Side-chain replacements in a nanobody against a HIRAN domain-containing protein

The site on the HIRAN domain-containing protein from Gulosibacter macacae posed a problem of mixed chemistry. Its strands presented valine, methionine and tyrosine, while its loops were crowded with acidic and basic residues. A binder had to cover the nonpolar groups without stripping water from charges that it could not pair.

Target sequence: MLADSRVTRRRKKLDDLQVVDLSGLDTIRQKVKGVSFYLSVNERKHAVANSFMLVRDPRNEYDSNAVGVYSPEGRQVGHVSASRAVILAPEFDRIGADAYRVSGAPPNTEGSVVPFIDLPTAPAIRAFAAAWIAGDASGVAD

Starting nanobody (VHH) sequence: QVQLVETGGGLVQPGGSLRLSCTASGFTFSSYIMTWYRQAPGKQRELVAVITPSGSYTNYTDSVRGRFTISRDNTKNMVYLQMNSLKPEDTAVYYCNVFSSSSWGQGTQVTVSS

Co-folded model of the target and the binder:
């Protein structure tokens, strides 16, 4: 993907975190990893979220591509698998948002004891990041 | 019950420094994204800084980037805001919070004035 630095969009002051909604993209459903480190069995029984936030974890000691998975309330519930994180992290870093919203499903959906997240496919996230960068470039054309 | 107590505010001259502290209780602090907000008189409350549970991701509103540093100590259930090179426009009541909460503490007043 080509990054285009011709355009710098003047950023307005925001009242809150920048959350980019990816739920409209083509996705593949994946299990959230590492859930037992974050949620007890009882907490998983009562989890109801169908939406999650993905937040980059760039200083992770074990994986510089790490992406954390959070409930809508900001509680960490796990991580994106390493194989998907290696694809998503570079694109998230190019977009530069605070968080990325995806759809998913709570535990006990499709027989799973952990939540699901609907992660963009590699082509979808690459195309989205390219369009995002191009949209930022259009502001310089005055 | 979620409780957040902000301390460390005060009166300081332009160019000075302050360190704000937030003590949290009543929830699993170490698993939550934590934030600092501020509200100047007559203005809307605005995000200042954010930090993930591990501290590996932080971000700041543009007007404080490079001057303020958010940090946390999960063993003490505390979040901090180190504020350097303070300017009069930093004058506000500062609040800590969990991500996406509508419940606020009393805050701590920071006044930057000569």

All structures and binding changes were computed predictions, not measurements. Residues are numbered sequentially along each chain, without an antibody numbering scheme.

In the starting model, CDR1 residues Ser31 and Ile33 formed backbone hydrogen bonds with target Gln76 and Gly74, respectively. CDR2 met target Leu17, Val55 and Tyr70 and hydrogen-bonded to target Asp57 and Asp98. Phe99 of CDR3 lay over target Leu17 and Met53, and framework residues Tyr37 and Leu47 engaged the target loop around Asp16. Each trial altered the parent sequence, meaning the best design at that point.

Trial 1, Ile33Leu+Ser54Asp+Tyr57Ile, gave a large decline in predicted affinity from the parent sequence. No reliable complex emerged. Binder Ile33 had rested against target Tyr70, while binder Ser54 and Tyr57 had hydrogen-bonded to target Asp57 and Asp98. The new aspartate would face another acid and isoleucine has no hydroxyl, although these possible costs were not separated.

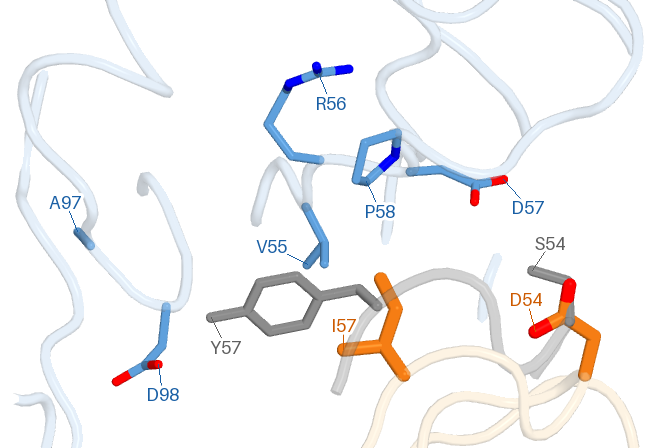
Tyr57Ile and Ser54Asp near target Val55, Asp57 and Asp98, with old side chains gray, new ones orange and target residues blue. Each close-up shows one of several predicted models, with close polar atoms joined by dashes; the description keeps to bonds found in a majority of the models.

Under Tyr32Asn+Val50Thr+Phe99Arg in trial 2, the modelled interface became much weaker. The binder could not be placed with confidence. Its Tyr32 had lain against target Gly74 and Arg75, and its Val50 and Phe99 against target Leu17, so making all three more polar may have removed too much packing surface.

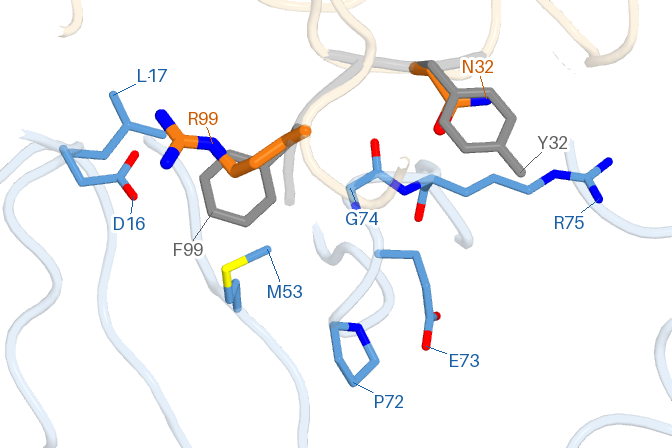
Phe99Arg and Tyr32Asn, overlaid on the parent pose, with target Leu17, Met53, Gly74 and Arg75.

With Ile33Lys+Ser56Trp in place in trial 3, the binder was predicted to fall far short of the parent sequence. Its position was uncertain. Lysine would put a charge where isoleucine had met target Tyr70, and tryptophan would add bulk where serine had hydrogen-bonded to target Asp57. Either could have been responsible.

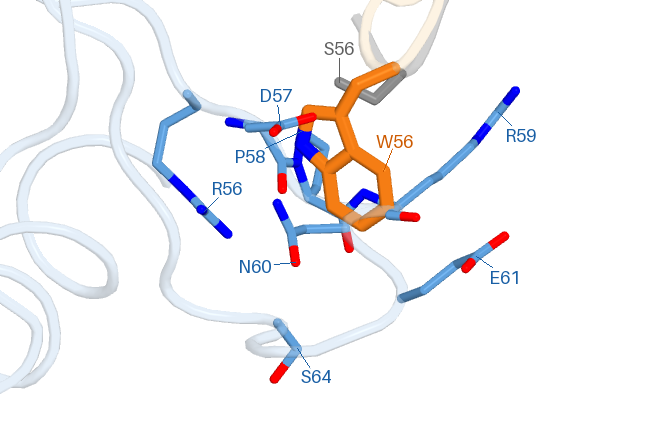
Ser56Trp, overlaid on the parent pose, with target Asp57, Arg59 and Asn60.

Introduced in trial 4, Pro53Ser+Ser56Gly+Phe99Arg produced a gain in predicted binding. Binder Ser53 kept proline's contact with target Tyr70 and added hydrogen bonds to target Tyr70 and Gln76, while binder Gly56 gave up the bond to target Asp57. Binder Arg99 left target Leu17 and Gly74, stayed against Met53 and Glu73, and bonded to the Pro72 backbone, despite the like charge of target Arg101 nearby. Binder Leu47 exchanged its contact with target Leu17 for a backbone bond to Leu14. The new hydrogen bonds plausibly outweighed the losses, but no single replacement could be credited. All three were carried forward.

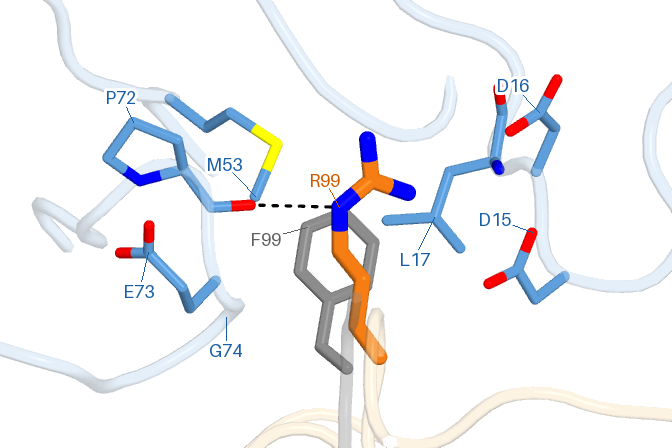
Phe99Arg with target Asp16, Met53, Pro72 and Glu73.

The Ile33Lys+Ser54Arg+Tyr57Thr variant of trial 5 was modelled as a much weaker binder than the new parent sequence. It had no dependable binding geometry. Beyond placing a charge beside target Tyr70, it removed the serine that bonded to target Asp57 and the ring that spanned target Val55 and Asp98, a distance threonine probably could not cover.

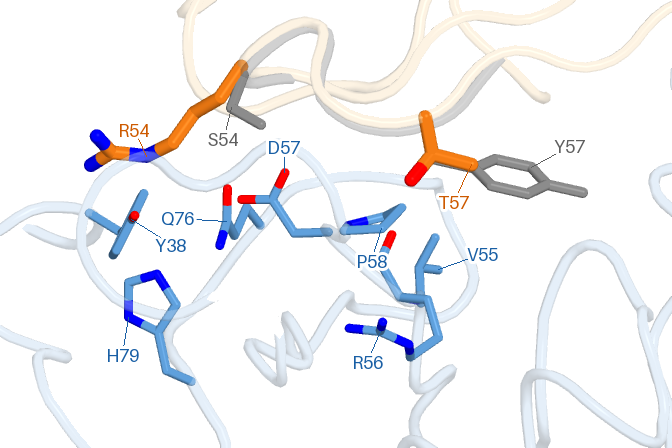
Tyr57Thr and Ser54Arg, overlaid on the parent pose, with target Val55, Asp57 and Gln76.

In trial 6, the binder with Tyr57Asp greatly underperformed the parent sequence in predicted binding. This replacement alone left the complex unresolved. Tyrosine had offered a ring to target Val55 and a hydrogen bond to target Asp98, whereas aspartate would cover little of the valine and probably repel the acid.

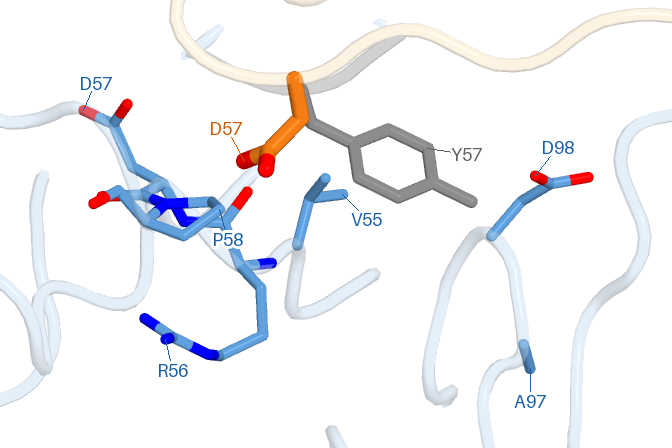
Tyr57Asp, overlaid on the parent pose, with target Val55, Pro58 and Asp98.

Trial 7, Val50Asn, brought a steep decline in predicted affinity. The new contacts could not be assigned reliably. Binder Val50 had sat against target Leu17, and an amide in that nonpolar setting would presumably lose water without gaining a hydrogen-bond partner.

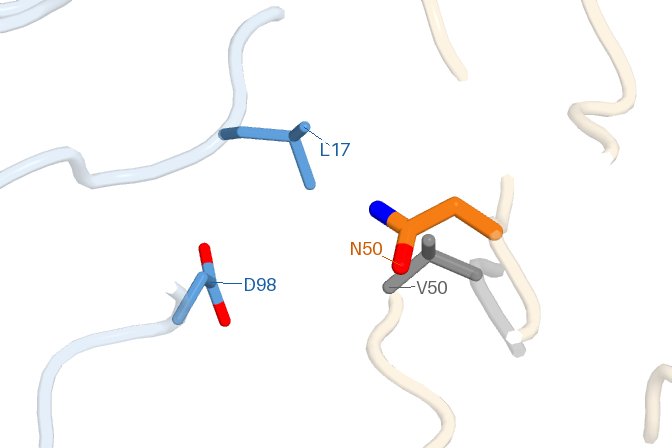
Val50Asn with target Leu17 and Asp98.

Under Tyr32Glu in trial 8, the computed interface became far weaker. No trustworthy arrangement was found. Although glutamate might seem a natural partner for target Arg75, the result suggested that the broad tyrosine ring, lying along target Gly74 and Arg75, was worth more than an opposite charge.

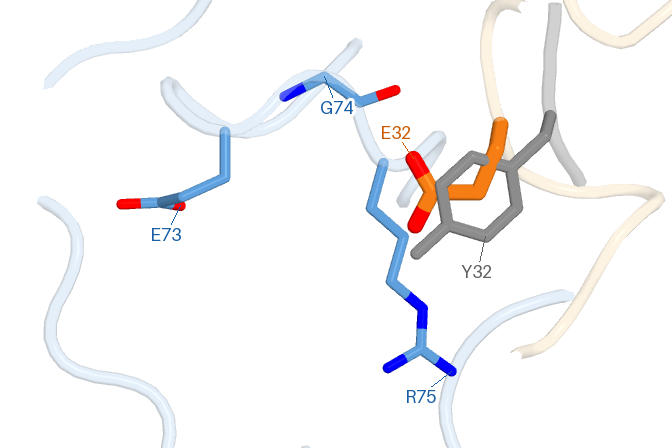
Tyr32Glu with target Glu73, Gly74 and Arg75.

With Val50Ile+Gly56Tyr in place in trial 9, the binder was predicted to underperform the parent sequence. Binder Ile50 retained target Leu17 and reached Asp98. Binder Tyr56 lay against target Asp57, Arg59 and Asn60, a loop that glycine had only grazed, and made a backbone hydrogen bond to Arg59. However, binder Leu47 lost its backbone bond to target Leu14. The added bulk may have shifted the binder, offsetting the extra contact.

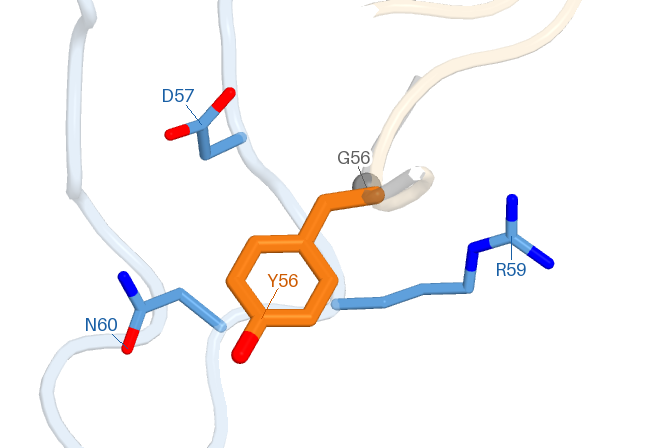
Gly56Tyr with target Asp57, Arg59 and Asn60.

Introduced into the parent sequence in trial 10, Tyr57Lys produced a large loss in predicted binding. The docking became unreliable. Lysine could in principle pair with target Asp98, but a flexible, charged chain apparently did not substitute for a ring that also covered target Val55.

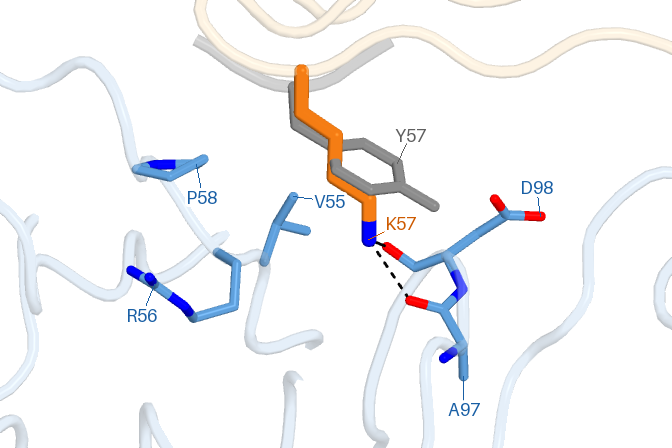
Tyr57Lys with target Val55, Pro58 and Asp98.

The Tyr57Leu+Arg99Met variant of trial 11, modelled with the target, appeared to be a much weaker binder. Its orientation was not established. Both new side chains offered nonpolar surface, but neither could reproduce the hydrogen bonds to target Asp98 and Pro72. The earlier results at binder position 57 suggested that losing tyrosine could have been enough.

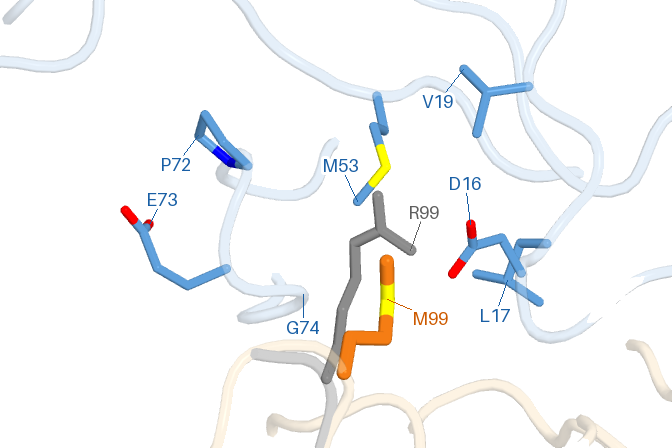
Arg99Met with target Met53, Pro72 and Glu73.

In trial 12, the binder with Ser31Ala+Thr58Ile was predicted to outbind the parent sequence. Binder Ala31 preserved the backbone bond to target Gln76, which needs no side-chain hydroxyl, and gained contact with target Arg75. Binder position 58 only brushed target Arg59 before and after. Elsewhere, binder Thr52 settled against target Tyr70, while binder Ser53 lost its backbone bond to that tyrosine and binder Ser54 its bond to target Asp57. These mixed changes did not clearly explain the gain. Both replacements were retained.

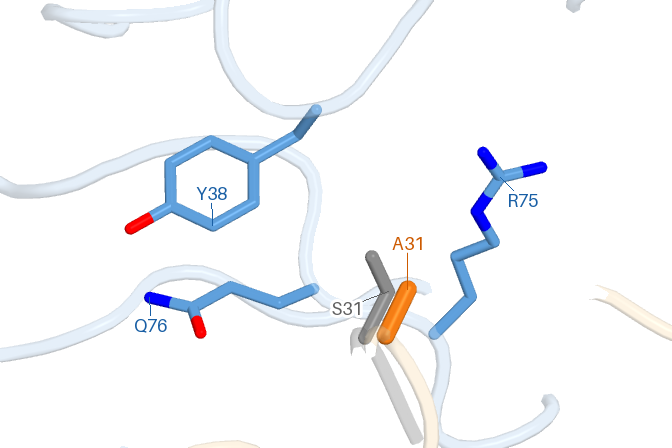
Ser31Ala with target Tyr38, Arg75 and Gln76.

Trial 13, Ile33Tyr, caused a sharp decline in predicted affinity from the updated parent sequence. The model gave no credible placement. Binder Ile33 had fitted against target Tyr70 and Gly74 while bonding to the Gly74 backbone, and the larger ring may have forced the main chains apart.

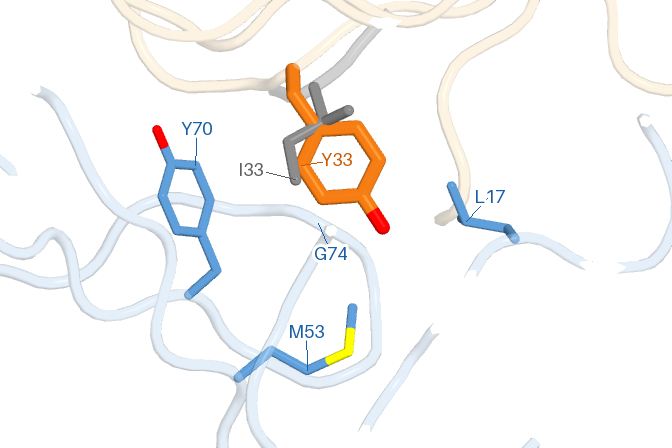
Ile33Tyr with target Leu17, Met53, Tyr70 and Gly74.

Under Ser53Tyr+Gly55Val in trial 14, the predicted interface became much weaker. Binder Tyr53 met target Tyr38 but lost serine's hydrogen bonds to target Tyr70 and Gln76. Binder Val55, like glycine, made only marginal contact with target Arg59, and binder Ser54 regained its bond to target Asp57. The lost bonds were a likely cause, although replacing glycine could also have strained the loop.

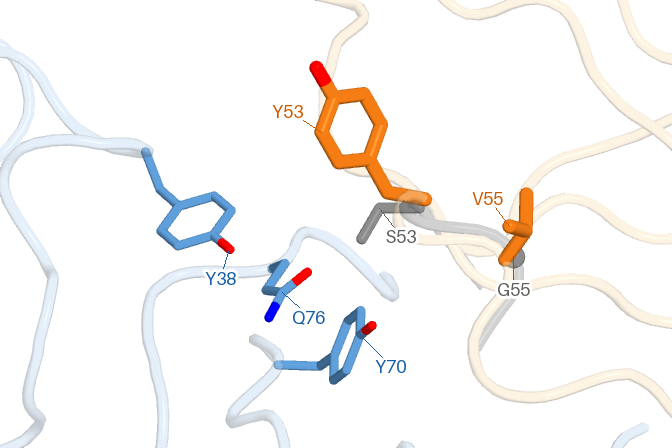
Ser53Tyr and Gly55Val with target Tyr38, Tyr70 and Gln76.

With Thr52Asn in place in trial 15, the binder outperformed the parent sequence in predicted binding. Threonine had simply rested against target Tyr70, whereas asparagine hydrogen-bonded to it, and the bond between binder Ser54 and target Asp57 returned. The longer reach of the amide probably suited the tyrosine hydroxyl. This replacement joined the parent sequence.

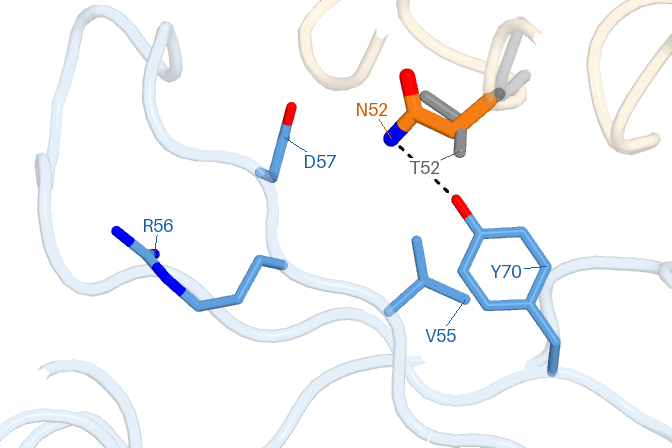
Thr52Asn with target Val55, Asp57 and Tyr70.

Introduced in trial 16, Tyr32Lys+Ile33Thr+Asn59Trp produced a large loss in computed binding. The complex was poorly defined. Lysine would bring a like charge toward target Arg75, threonine would offer less nonpolar surface to target Tyr70, and tryptophan removed the amide bonded to target Asp98. Their contributions could not be distinguished here.

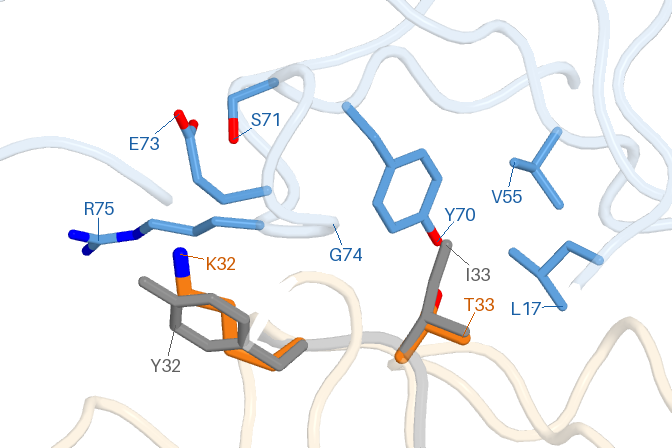
Ile33Thr and Tyr32Lys, overlaid on the parent pose, with target Tyr70, Gly74 and Arg75.

The Ile33Thr variant of trial 17 was modelled as a far weaker binder. It could not be positioned reliably, so this replacement was disruptive even alone. Threonine is branched like isoleucine but shorter and polar, which suggested that binder position 33 needed a close nonpolar fit against target Tyr70.

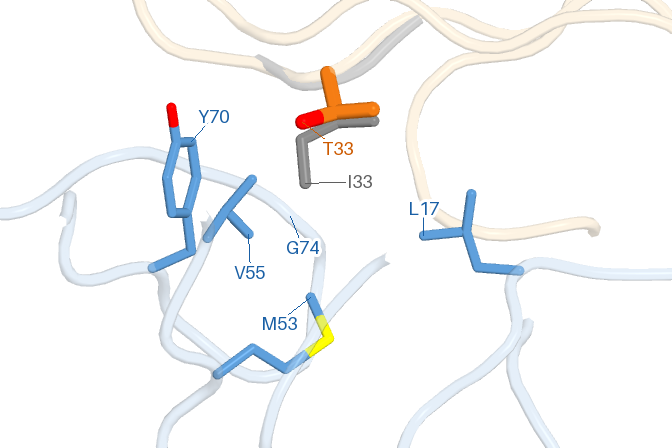
Ile33Thr, overlaid on the parent pose, with target Val55, Tyr70 and Gly74.

In trial 18, the binder with Tyr32Lys+Tyr57Phe+Ser100Ala fell far below the parent sequence in predicted binding. Its binding mode was uncertain. Phenylalanine kept a ring for target Val55 and Pro58 but lacked the hydroxyl for Asp98, lysine again replaced the ring beside target Arg75, and alanine trimmed the side chain touching target Glu73. The value of the binder's Tyr57 hydroxyl was therefore not isolated.

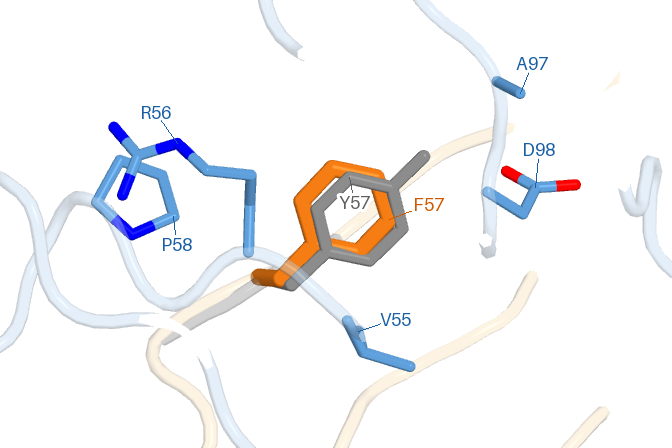
Tyr57Phe, overlaid on the parent pose, with target Val55, Pro58 and Asp98.

The best design overall came from trial 15 and carried Ser31Ala+Thr52Asn+Pro53Ser+Ser56Gly+Thr58Ile+Phe99Arg. Its predicted binding was far better than that of the starting nanobody, and its interface was modelled with confidence.

Final sequence: QVQLVETGGGLVQPGGSLRLSCTASGFTFSAYIMTWYRQAPGKQRELVAVINSSGGYINYTDSVRGRFTISRDNTKNMVYLQMNSLKPEDTAVYYCNVRSSSSWGQGTQVTVSS

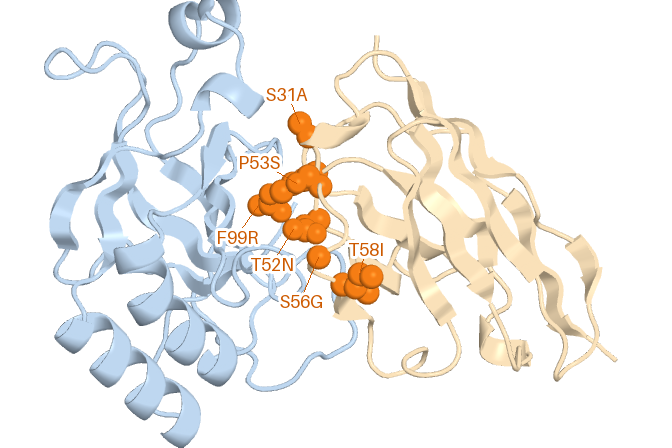
The whole final complex, with the target pale blue, the binder pale orange and side chains that differ from the start as orange spheres.

Taken together, the predictions favored keeping a set of aromatic and nonpolar binder residues: Tyr32 along target Gly74 and Arg75, Ile33 against target Tyr70, Val50 against target Leu17, and Tyr57 across target Val55 and Pro58 with a hydrogen bond to Asp98. Every single replacement tried at these positions caused a large predicted loss. Backbone bonds from binder positions 31, 33 and 47 to target Gln76, Gly74 and Leu14 accompanied this packing.

Around these residues, the predictions favored small polar side chains in CDR2: Asn52 for target Tyr70, Ser53 for target Tyr70 and Gln76, Ser54 for target Asp57, and Asn59 for target Asp98. Only Asn52 was tested in isolation. Binder Arg99 combined packing on target Met53 and Glu73 with a bond to the Pro72 backbone and, in the final model, a salt bridge to target Asp16, although its own benefit remained unresolved.

The predictions disfavored charge in place of the binder tyrosines at 32 and 57, even beside an opposite charge on the target, as well as a polar residue at 50 and either a bulky ring or a small polar group at 33. Large aromatic residues at 53 or 56 also accompanied losses, though only combinations were tried. The modelled site rewarded well-placed hydrogen bonds around intact packing more than added bulk.